User: Which surface of the target, a polyketide cyclase from Actinomycetes, does this nanobody cover?

Target: MDPNHYRFRGVWRLAAPAPEVFAALEDVQSYPLWWPEIREVRQTGEESGEVVVRALLPYRLVIGLESRRRDPAAGVLEAAMWGDLDGWSRFTVTPDGRGSRVLFEEDTRPGKALLRRLALPLHPVFRANHAVMMRRGRRGLAGYLGIS

Starting nanobody: QVQLQESGGGLVQAGGSLRLSCAASGHGSSLLRMGWFRQAPGKEREFVGAINMESNSTSYADSVKDRFTISRDNAKNTVYLEMNNLKPEDTAVYYCAALASRLQSPSTILYKLYWGQGTQVTVSS

Structure prediction before any mutation:
């Protein structure tokens, strides 16, 4: 059992059609407009970039992303992650009545540079920080799409 | 970097109208989206609406649909928020925001949200 291995899974339910939700999640360069913890996005290639994240703690995380799967028909957006966090993340968007269900999944470990800066396991802090970030992300996306 | 200056805030009676302006300036940046957020005392900042600077398509929060309209001056980097049928619940500091891109290096494009200083809108009953 690795205490620095974080697995996250959660669901957003949104009152917007699945194609609209998928398009918003695919448009990573616009994340700073609706997702408060996503401060900057740097596009470094056609399918790769970096995001700068800050949530409850006074840490900025710099996370490299490279697309592993972009499948509009299946509703899947998946990226490899490296840098301050190593692993992968995935959104799966499916219809749910007249709205949408977004399953998010993450499997991450802190990178070596982050471990040096913090010196201690951050298990409960990382989980709390992630929970706040995902709750605010859901709320921000709902507002951005015009569905309170 | 991008600098935003809001104007047009003030005191207005319920049922009245007000027009906010946001002028954008900056070197070497392309404006992708501009929009408005608001923050009432004791509440979190919330999205009001935005315009896509390439397509001119607009989006609005549900609470302001049919009352607020975003437009722009194509000759200038200026975006307007026309607020009609104002209610006391619309009282807030209104912030202009701009999502902009620029080349950070030959191989890296930076996308970042820039904020204005805010302008107060007060709707009396």
């Amino acid at each position: 059992m690795d205490p620095n291995h974080y697995r996250f899974r959660g669901v957003w339910r949104l009152a917007a059609p699945a194609p609209e939700v998928f398009a918003a999640l695919e448009d990573v360069q616009s994340y700073p407009l609706w997702w408060p913890e996503i401060r900057e996005v740097r596009q470094t290639g056609e399918e790769s970039g970096e995001v700068v994240v800050r949530a409850l703690l006074p840490y900025r995380l710099v996370i490299g992303l490279e697309s592993r799967r972009r499948d509009p028909a299946a509703g899947v957006l998946e990226a490899a992650m490296w840098g301050d966090l190593d692993g992968w993340s995935r959104f799966t968007v499916t219809p749910d009545g007249r709205g949408s269900r977004v399953l998010f999944e993450e499997d991450t470990r802190p990178g070596k540079a982050l471990l040096r800066r913090l010196a201690l396991p951050l298990h409960p802090v990382f989980r709390a920080n992630h929970a706040v970030m995902m709750r605010r992300g859901r709320r921000g996306l709902a507002g951005y799409l015009g569905i309170s | 970097q991008v600098q935003l200056q809001e104007s047009g805030g003030g005191l207005v009676q319920a049922g009245g109208s007000l027009r906010l302006s946001c002028a954008a300036s900056g070197h070497g940046s392309s404006l992708l989206r501009m929009g408005w957020f608001r923050q009432a005392p004791g509440k979190e900042r919330e999205f009001v609406g935005a315009i896509n600077m390439e397509s001119n398509s607009t989006s609005y929060a549900d609470s302001v649909k049919d009352r607020f309209t975003i437009s722009r001056d194509n000759a200038k980097n200026t975006v307007y928020l026309e607020m009609n049928n104002l209610k006391p619940e619309d009282t807030a500091v209104y912030y202009c925001a701009a999502l902009a891109s620029r080349l950070q290096s030959p191989s890296t494009i930076l996308y970042k949200l820039y904020w204005g200083q805010g302008t107060q809108v007060t709707v009396s009953s």

Model: It covers a helical patch around target Pro32 and Leu33, the strand from Glu40 to Gln43, and another helix bearing Gly143 and Tyr144. All structures and binding changes here are computed, not measured. Numbering is sequential along each chain, not by an antibody scheme.

User: What does the binder mutation p.Ser57Val do?

Model: Ser57 in CDR2 has no stable target contact. The calculation is essentially indifferent. Valine finds no partner either, and the starting design remains the baseline.

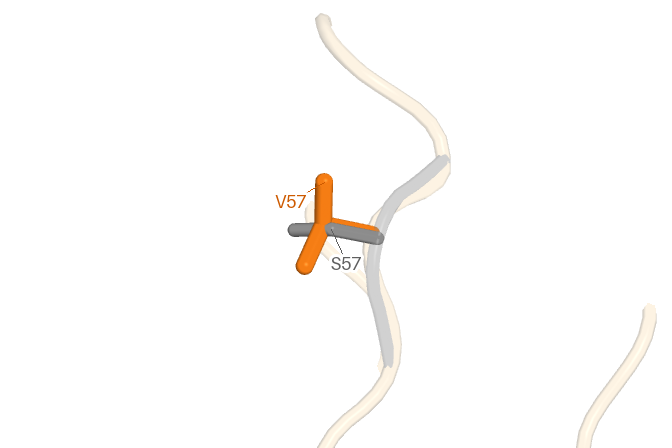
Binder mutation p.Ser57Val has no target residue near enough to draw; close-ups show old side chains gray, new ones orange and target residues blue. Only one of the repeated predictions is pictured each time, with dashes for its possible hydrogen bonds; the text follows the consensus of the predictions, so the two can differ.

User: And p.Leu31Tyr + p.Glu54Asp?

Model: Neither Leu31 in CDR1 nor Glu54 in CDR2 steadily touches the target. The pair is strongly disfavored. No reliable binding pose emerges, which the original contacts do not explain.

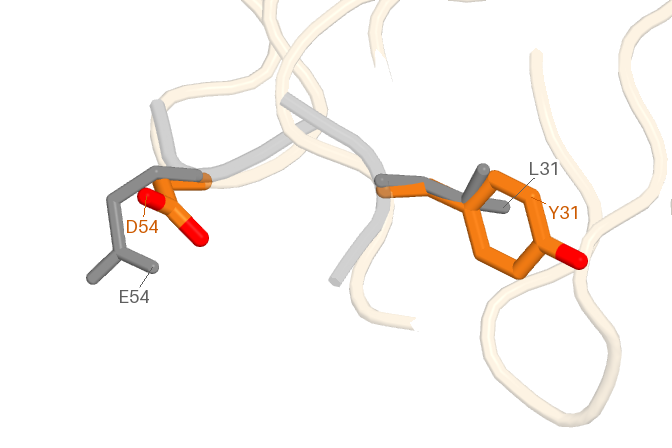
Mutations p.Leu31Tyr + p.Glu54Asp are overlaid on the baseline pose, with no target residue nearby.

User: What about p.Leu99Ile + p.Ser107Asn + p.Leu113Gln?

Model: In CDR3, Leu99 rests against target Ser30 and Pro32, Ser107 grazes target Gln43 and Thr44, and Leu113 covers target Pro32 and Leu33. The calculation heavily disfavors this round and cannot place the binder confidently. Polar glutamine may suit that hydrophobic patch poorly, though its effect is not isolated.

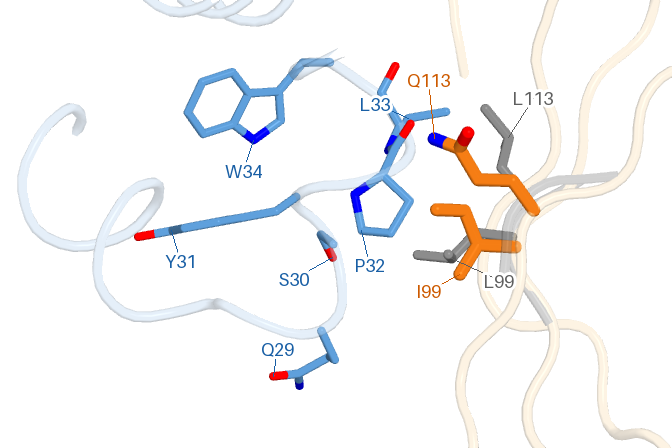
Mutations p.Leu99Ile + p.Leu113Gln are overlaid on the baseline pose beside target Gln29 through Trp34.

User: How does p.Arg33His + p.Arg102Glu + p.Ser107Gly fare?

Model: Arg33 in CDR1 forms a salt bridge with target Asp27, leans on target Leu33 and hydrogen-bonds to target Tyr144. In CDR3, Arg102 has no steady partner and Ser107 skims the strand. This set is favored by the calculation and becomes the baseline.

His33 keeps only the contact with target Leu33, Glu102 stays free, and Gly107 still skims the strand. Target Arg42 gains a hydrogen bond from binder Gln104 and packing from binder Thr108. Glycine's flexibility may let the loop settle, but no single mutation can take the credit.

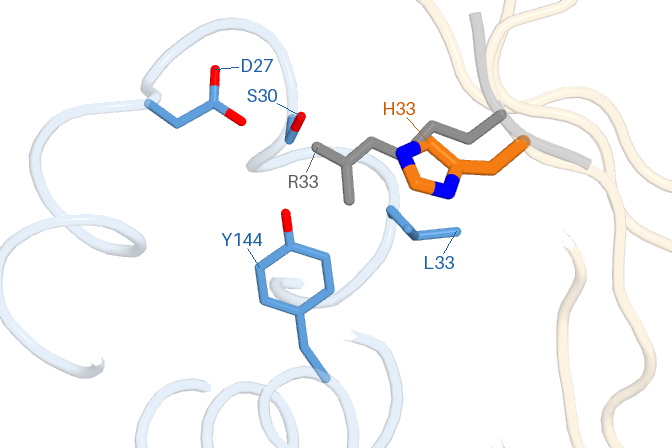
Mutation p.Arg33His appears with target Asp27, Ser30, Leu33 and Tyr144.

User: What happens with p.Leu110Arg + p.Tyr111Phe + p.Leu113Phe?

Model: In CDR3, Leu110 lies against target Glu40 and Leu113 against target Pro32 and Leu33. Tyr111 contacts target Gln29 and Val41, pairs backbones with that valine and hydrogen-bonds to target Gln43. The combination is sharply disfavored, leaving no dependable pose. Added charge, a lost hydroxyl or extra bulk could each contribute.

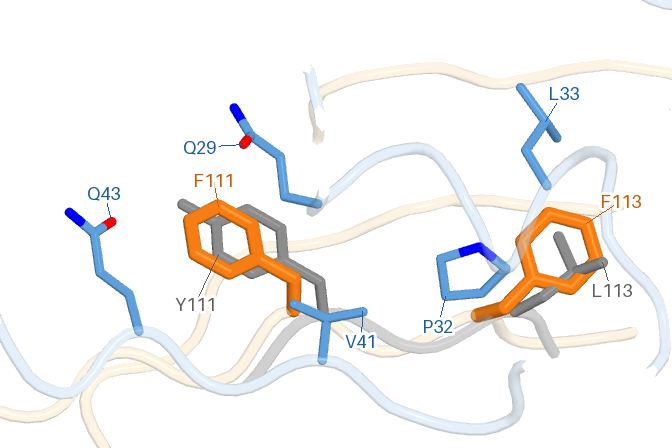
Mutations p.Tyr111Phe + p.Leu113Phe appear with target Gln29, Pro32, Leu33, Val41 and Gln43.

User: And p.Leu99Pro alone?

Model: Leu99 sits against target Ser30 and Pro32. Proline is strongly disfavored, and the binder's placement becomes uncertain. It probably removes packing while constraining the CDR3 backbone.

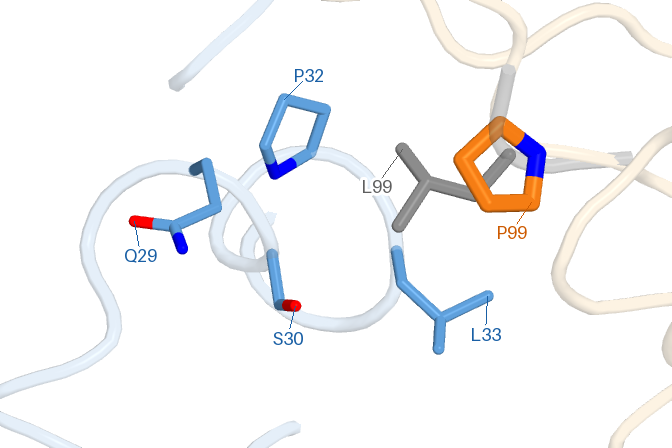
Mutation p.Leu99Pro is overlaid on the baseline pose near target Gln29, Ser30, Pro32 and Leu33.

User: What of p.Ser59His + p.Ile109Glu + p.Lys112Arg?

Model: Ser59 in CDR2 brushes target Gly146. In CDR3, Ile109 pairs backbones with target Gln43, while Lys112 packs and forms a salt bridge with target Glu40. The calculation disfavors this round. Both CDR3 positions keep their contacts and His59 reaches target Tyr144, so the contacts leave the decline unexplained.

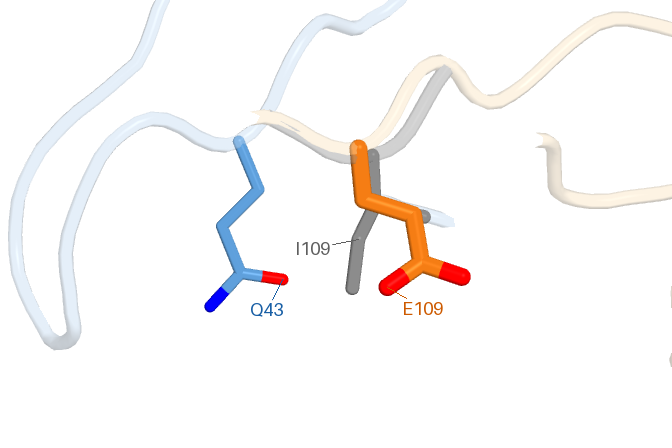
Mutation p.Ile109Glu appears beside target Gln43.

User: What does p.Ser29Val do?

Model: Ser29 in CDR1 lacks a lasting target contact. Valine is neither favored nor disfavored, probably because it makes none either. The baseline stands.

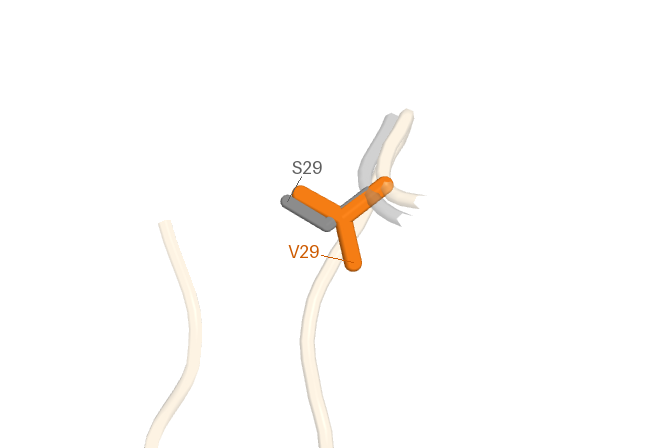
Mutation p.Ser29Val is shown with no target residue in range.

User: How about p.Gln104Leu?

Model: Gln104 in CDR3 hydrogen-bonds to target Arg42. The calculation favors leucine, which joins the baseline. It only grazes that arginine, binder Thr108 stops packing there, and binder Lys112 loses its salt bridge to target Glu40. These losses do not explain the gain, but suggest that those polar links are dispensable.

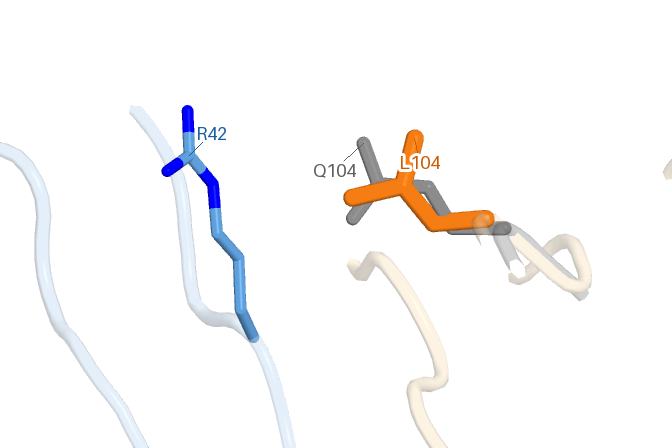
Mutation p.Gln104Leu appears beside target Arg42.

User: And p.Tyr111Asn + p.Leu113Val?

Model: Tyr111 spans target Gln29, Val41 and Gln43, and Leu113 covers target Pro32 and Leu33. This pair is heavily disfavored, with no trustworthy pose. Shrinking both side chains may remove too much nonpolar packing.

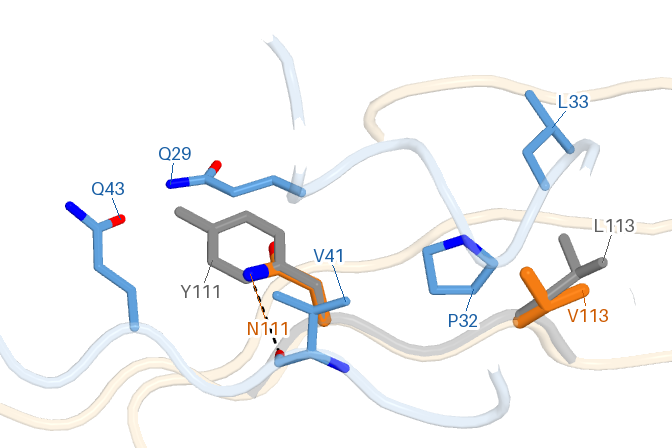
Mutations p.Tyr111Asn + p.Leu113Val appear with target Gln29, Pro32, Leu33, Val41 and Gln43.

User: What comes of p.Leu99Ile + p.Leu110Ile + p.Leu113Ile?

Model: Leu99 and Leu113 share the patch around target Pro32, while Leu110 meets target Glu40. The calculation disfavors the swap by a wide margin. Ile99 trades target Ser30 for Leu33, Ile110 adds target Arg42, Ile113 keeps the same partners, and binder Tyr111 gains packing against target Gln43. Contacts persist, so perhaps isoleucine's branching next to the backbone strains the loop.

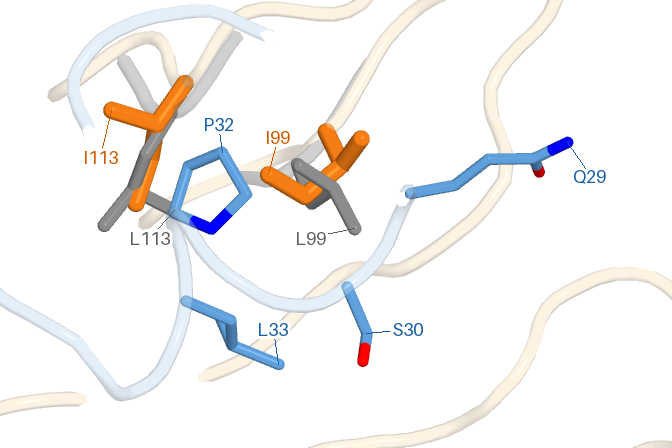
Mutations p.Leu99Ile + p.Leu113Ile appear with target Gln29, Ser30, Pro32 and Leu33.

User: And p.Leu104Ser + p.Thr108Ser?

Model: Both CDR3 residues lightly touch target Arg42, and Thr108 also skims target Gln43 and Thr44. The pair is disfavored. Ser104 remains marginal, Ser108 hydrogen-bonds to target Arg42 and lies against it and Thr44, and binder Lys112 regains its salt bridge. These gains may not repay the cost of stripping water from polar groups.

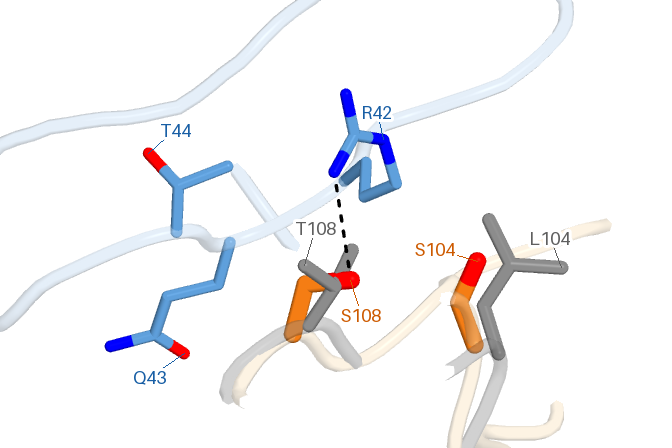
Mutations p.Leu104Ser + p.Thr108Ser appear with target Arg42, Gln43 and Thr44.

User: What about p.Leu31Tyr + p.Met53Trp?

Model: Leu31 in CDR1 and Met53 in CDR2 have no steady target partners. Favored by the calculation, the pair enters the baseline. Neither new ring engages the target, though binder Thr108 now rests on target Thr44, so the effect may be indirect. Tyr31 also appears in an earlier, strongly disfavored pair, and its own contribution is unknown.

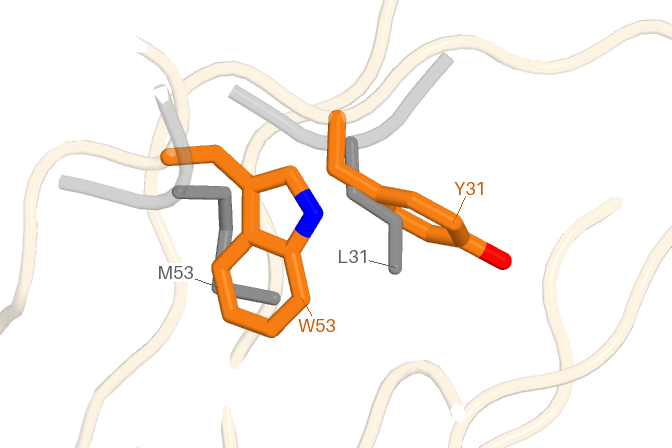
Mutations p.Leu31Tyr + p.Met53Trp are shown with no target residue close by.

User: How does p.Leu99Phe + p.Gly107Glu fare?

Model: Leu99 meets target Ser30 and Pro32, and Gly107 brushes target Gln43 and Thr44. The calculation strongly disfavors this round. Phe99 adds target Leu33, Glu107 stays peripheral and binder Lys112 recovers its salt bridge. However, binder framework residue Phe37 loses target Leu33, and binder Phe47 loses target Gly143 and Tyr144. The larger ring may wedge the framework away.

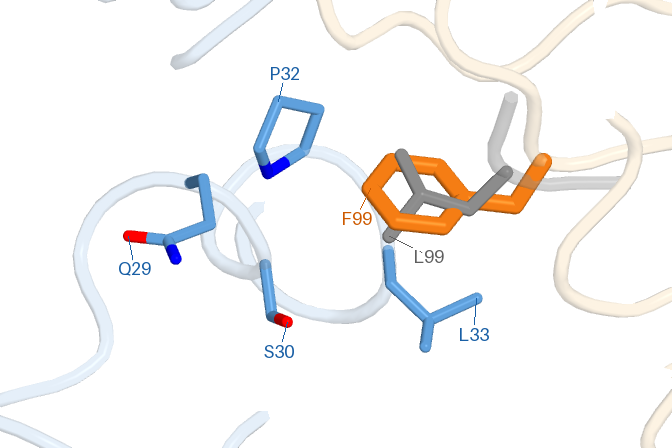
Mutation p.Leu99Phe appears with target Gln29, Ser30, Pro32 and Leu33.

User: And p.Tyr111Val + p.Leu113Met?

Model: Tyr111 engages target Gln29, Val41 and Gln43, and Leu113 target Pro32 and Leu33. The calculation shows no clear preference, so the baseline stays. Val111 retains target Gln29 and the backbone bond to target Val41 but drops tyrosine's other contacts, and binder Leu104 loses packing against target Arg42. Met113 covers the same patch as leucine, which together with the backbone pairing may suffice.

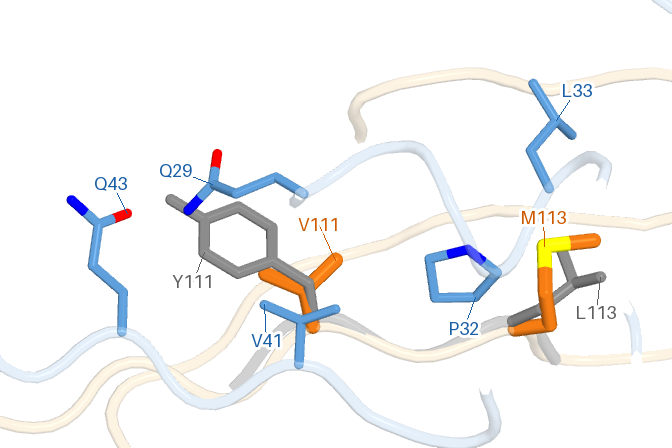
Mutations p.Tyr111Val + p.Leu113Met appear with target Gln29, Pro32, Leu33, Val41 and Gln43.

User: What about p.Ser59Ile + p.Leu110Glu + p.Leu113Met?

Model: Ser59 now grazes target Tyr144, Leu110 meets target Glu40, and Leu113 covers target Pro32 and Leu33. The set is strongly disfavored and yields no reliable pose. Since Met113 is tolerated in the previous round, repulsion between binder Glu110 and target Glu40 is plausible, though Ile59 may contribute.

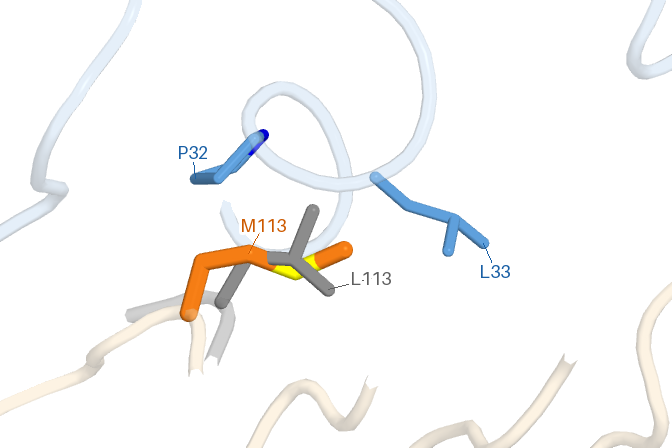
Mutation p.Leu113Met is overlaid on the baseline pose beside target Pro32 and Leu33.

User: Which design is best overall?

Model: The baseline carrying p.Leu31Tyr + p.Arg33His + p.Met53Trp + p.Arg102Glu + p.Gln104Leu + p.Ser107Gly is strongly favored over the start, with a confidently predicted interface.

Final nanobody: QVQLQESGGGLVQAGGSLRLSCAASGHGSSYLHMGWFRQAPGKEREFVGAINWESNSTSYADSVKDRFTISRDNAKNTVYLEMNNLKPEDTAVYYCAALASELLSPGTILYKLYWGQGTQVTVSS

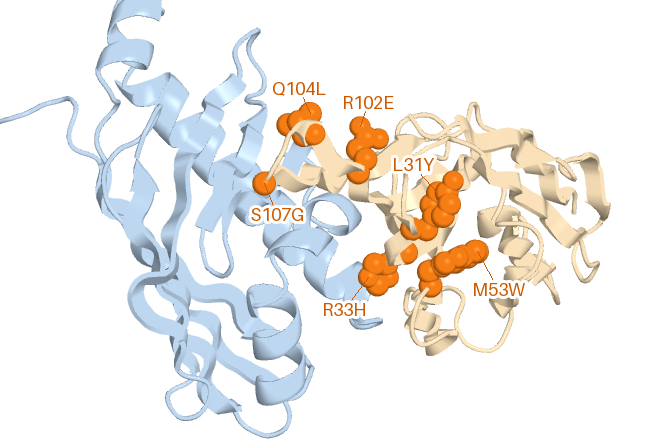
The final complex shows the target in pale blue, the binder in pale orange and the changed side chains as orange spheres.

User: What does this target want from a binder?

Model: The predictions favor well-fitted hydrophobic cover around target Pro32 and Leu33: leucine at binder position 99 and leucine, or possibly methionine, at 113, supported by His33 and Phe37. They also favor keeping the aromatic binder Phe47 against target Gly143 and Tyr144. In the final model, framework Glu44, Asp62 and Lys65 add polar links to target Arg136, Ser148 and Gly146 respectively, though no round tests them.

Along the strand, binder positions 109 and 111 pair backbones with target Gln43 and Val41. Tyrosine suits 111, with valine tolerated alongside Met113. Leucine is preferred at binder 104, beside target Arg42, and at binder 110, beside target Glu40.

The predictions argue against proline at binder 99. With less certainty, because those mutations come in groups, they also disfavor isoleucine or phenylalanine there, charge at 110, and polar, aromatic or beta-branched side chains at 113.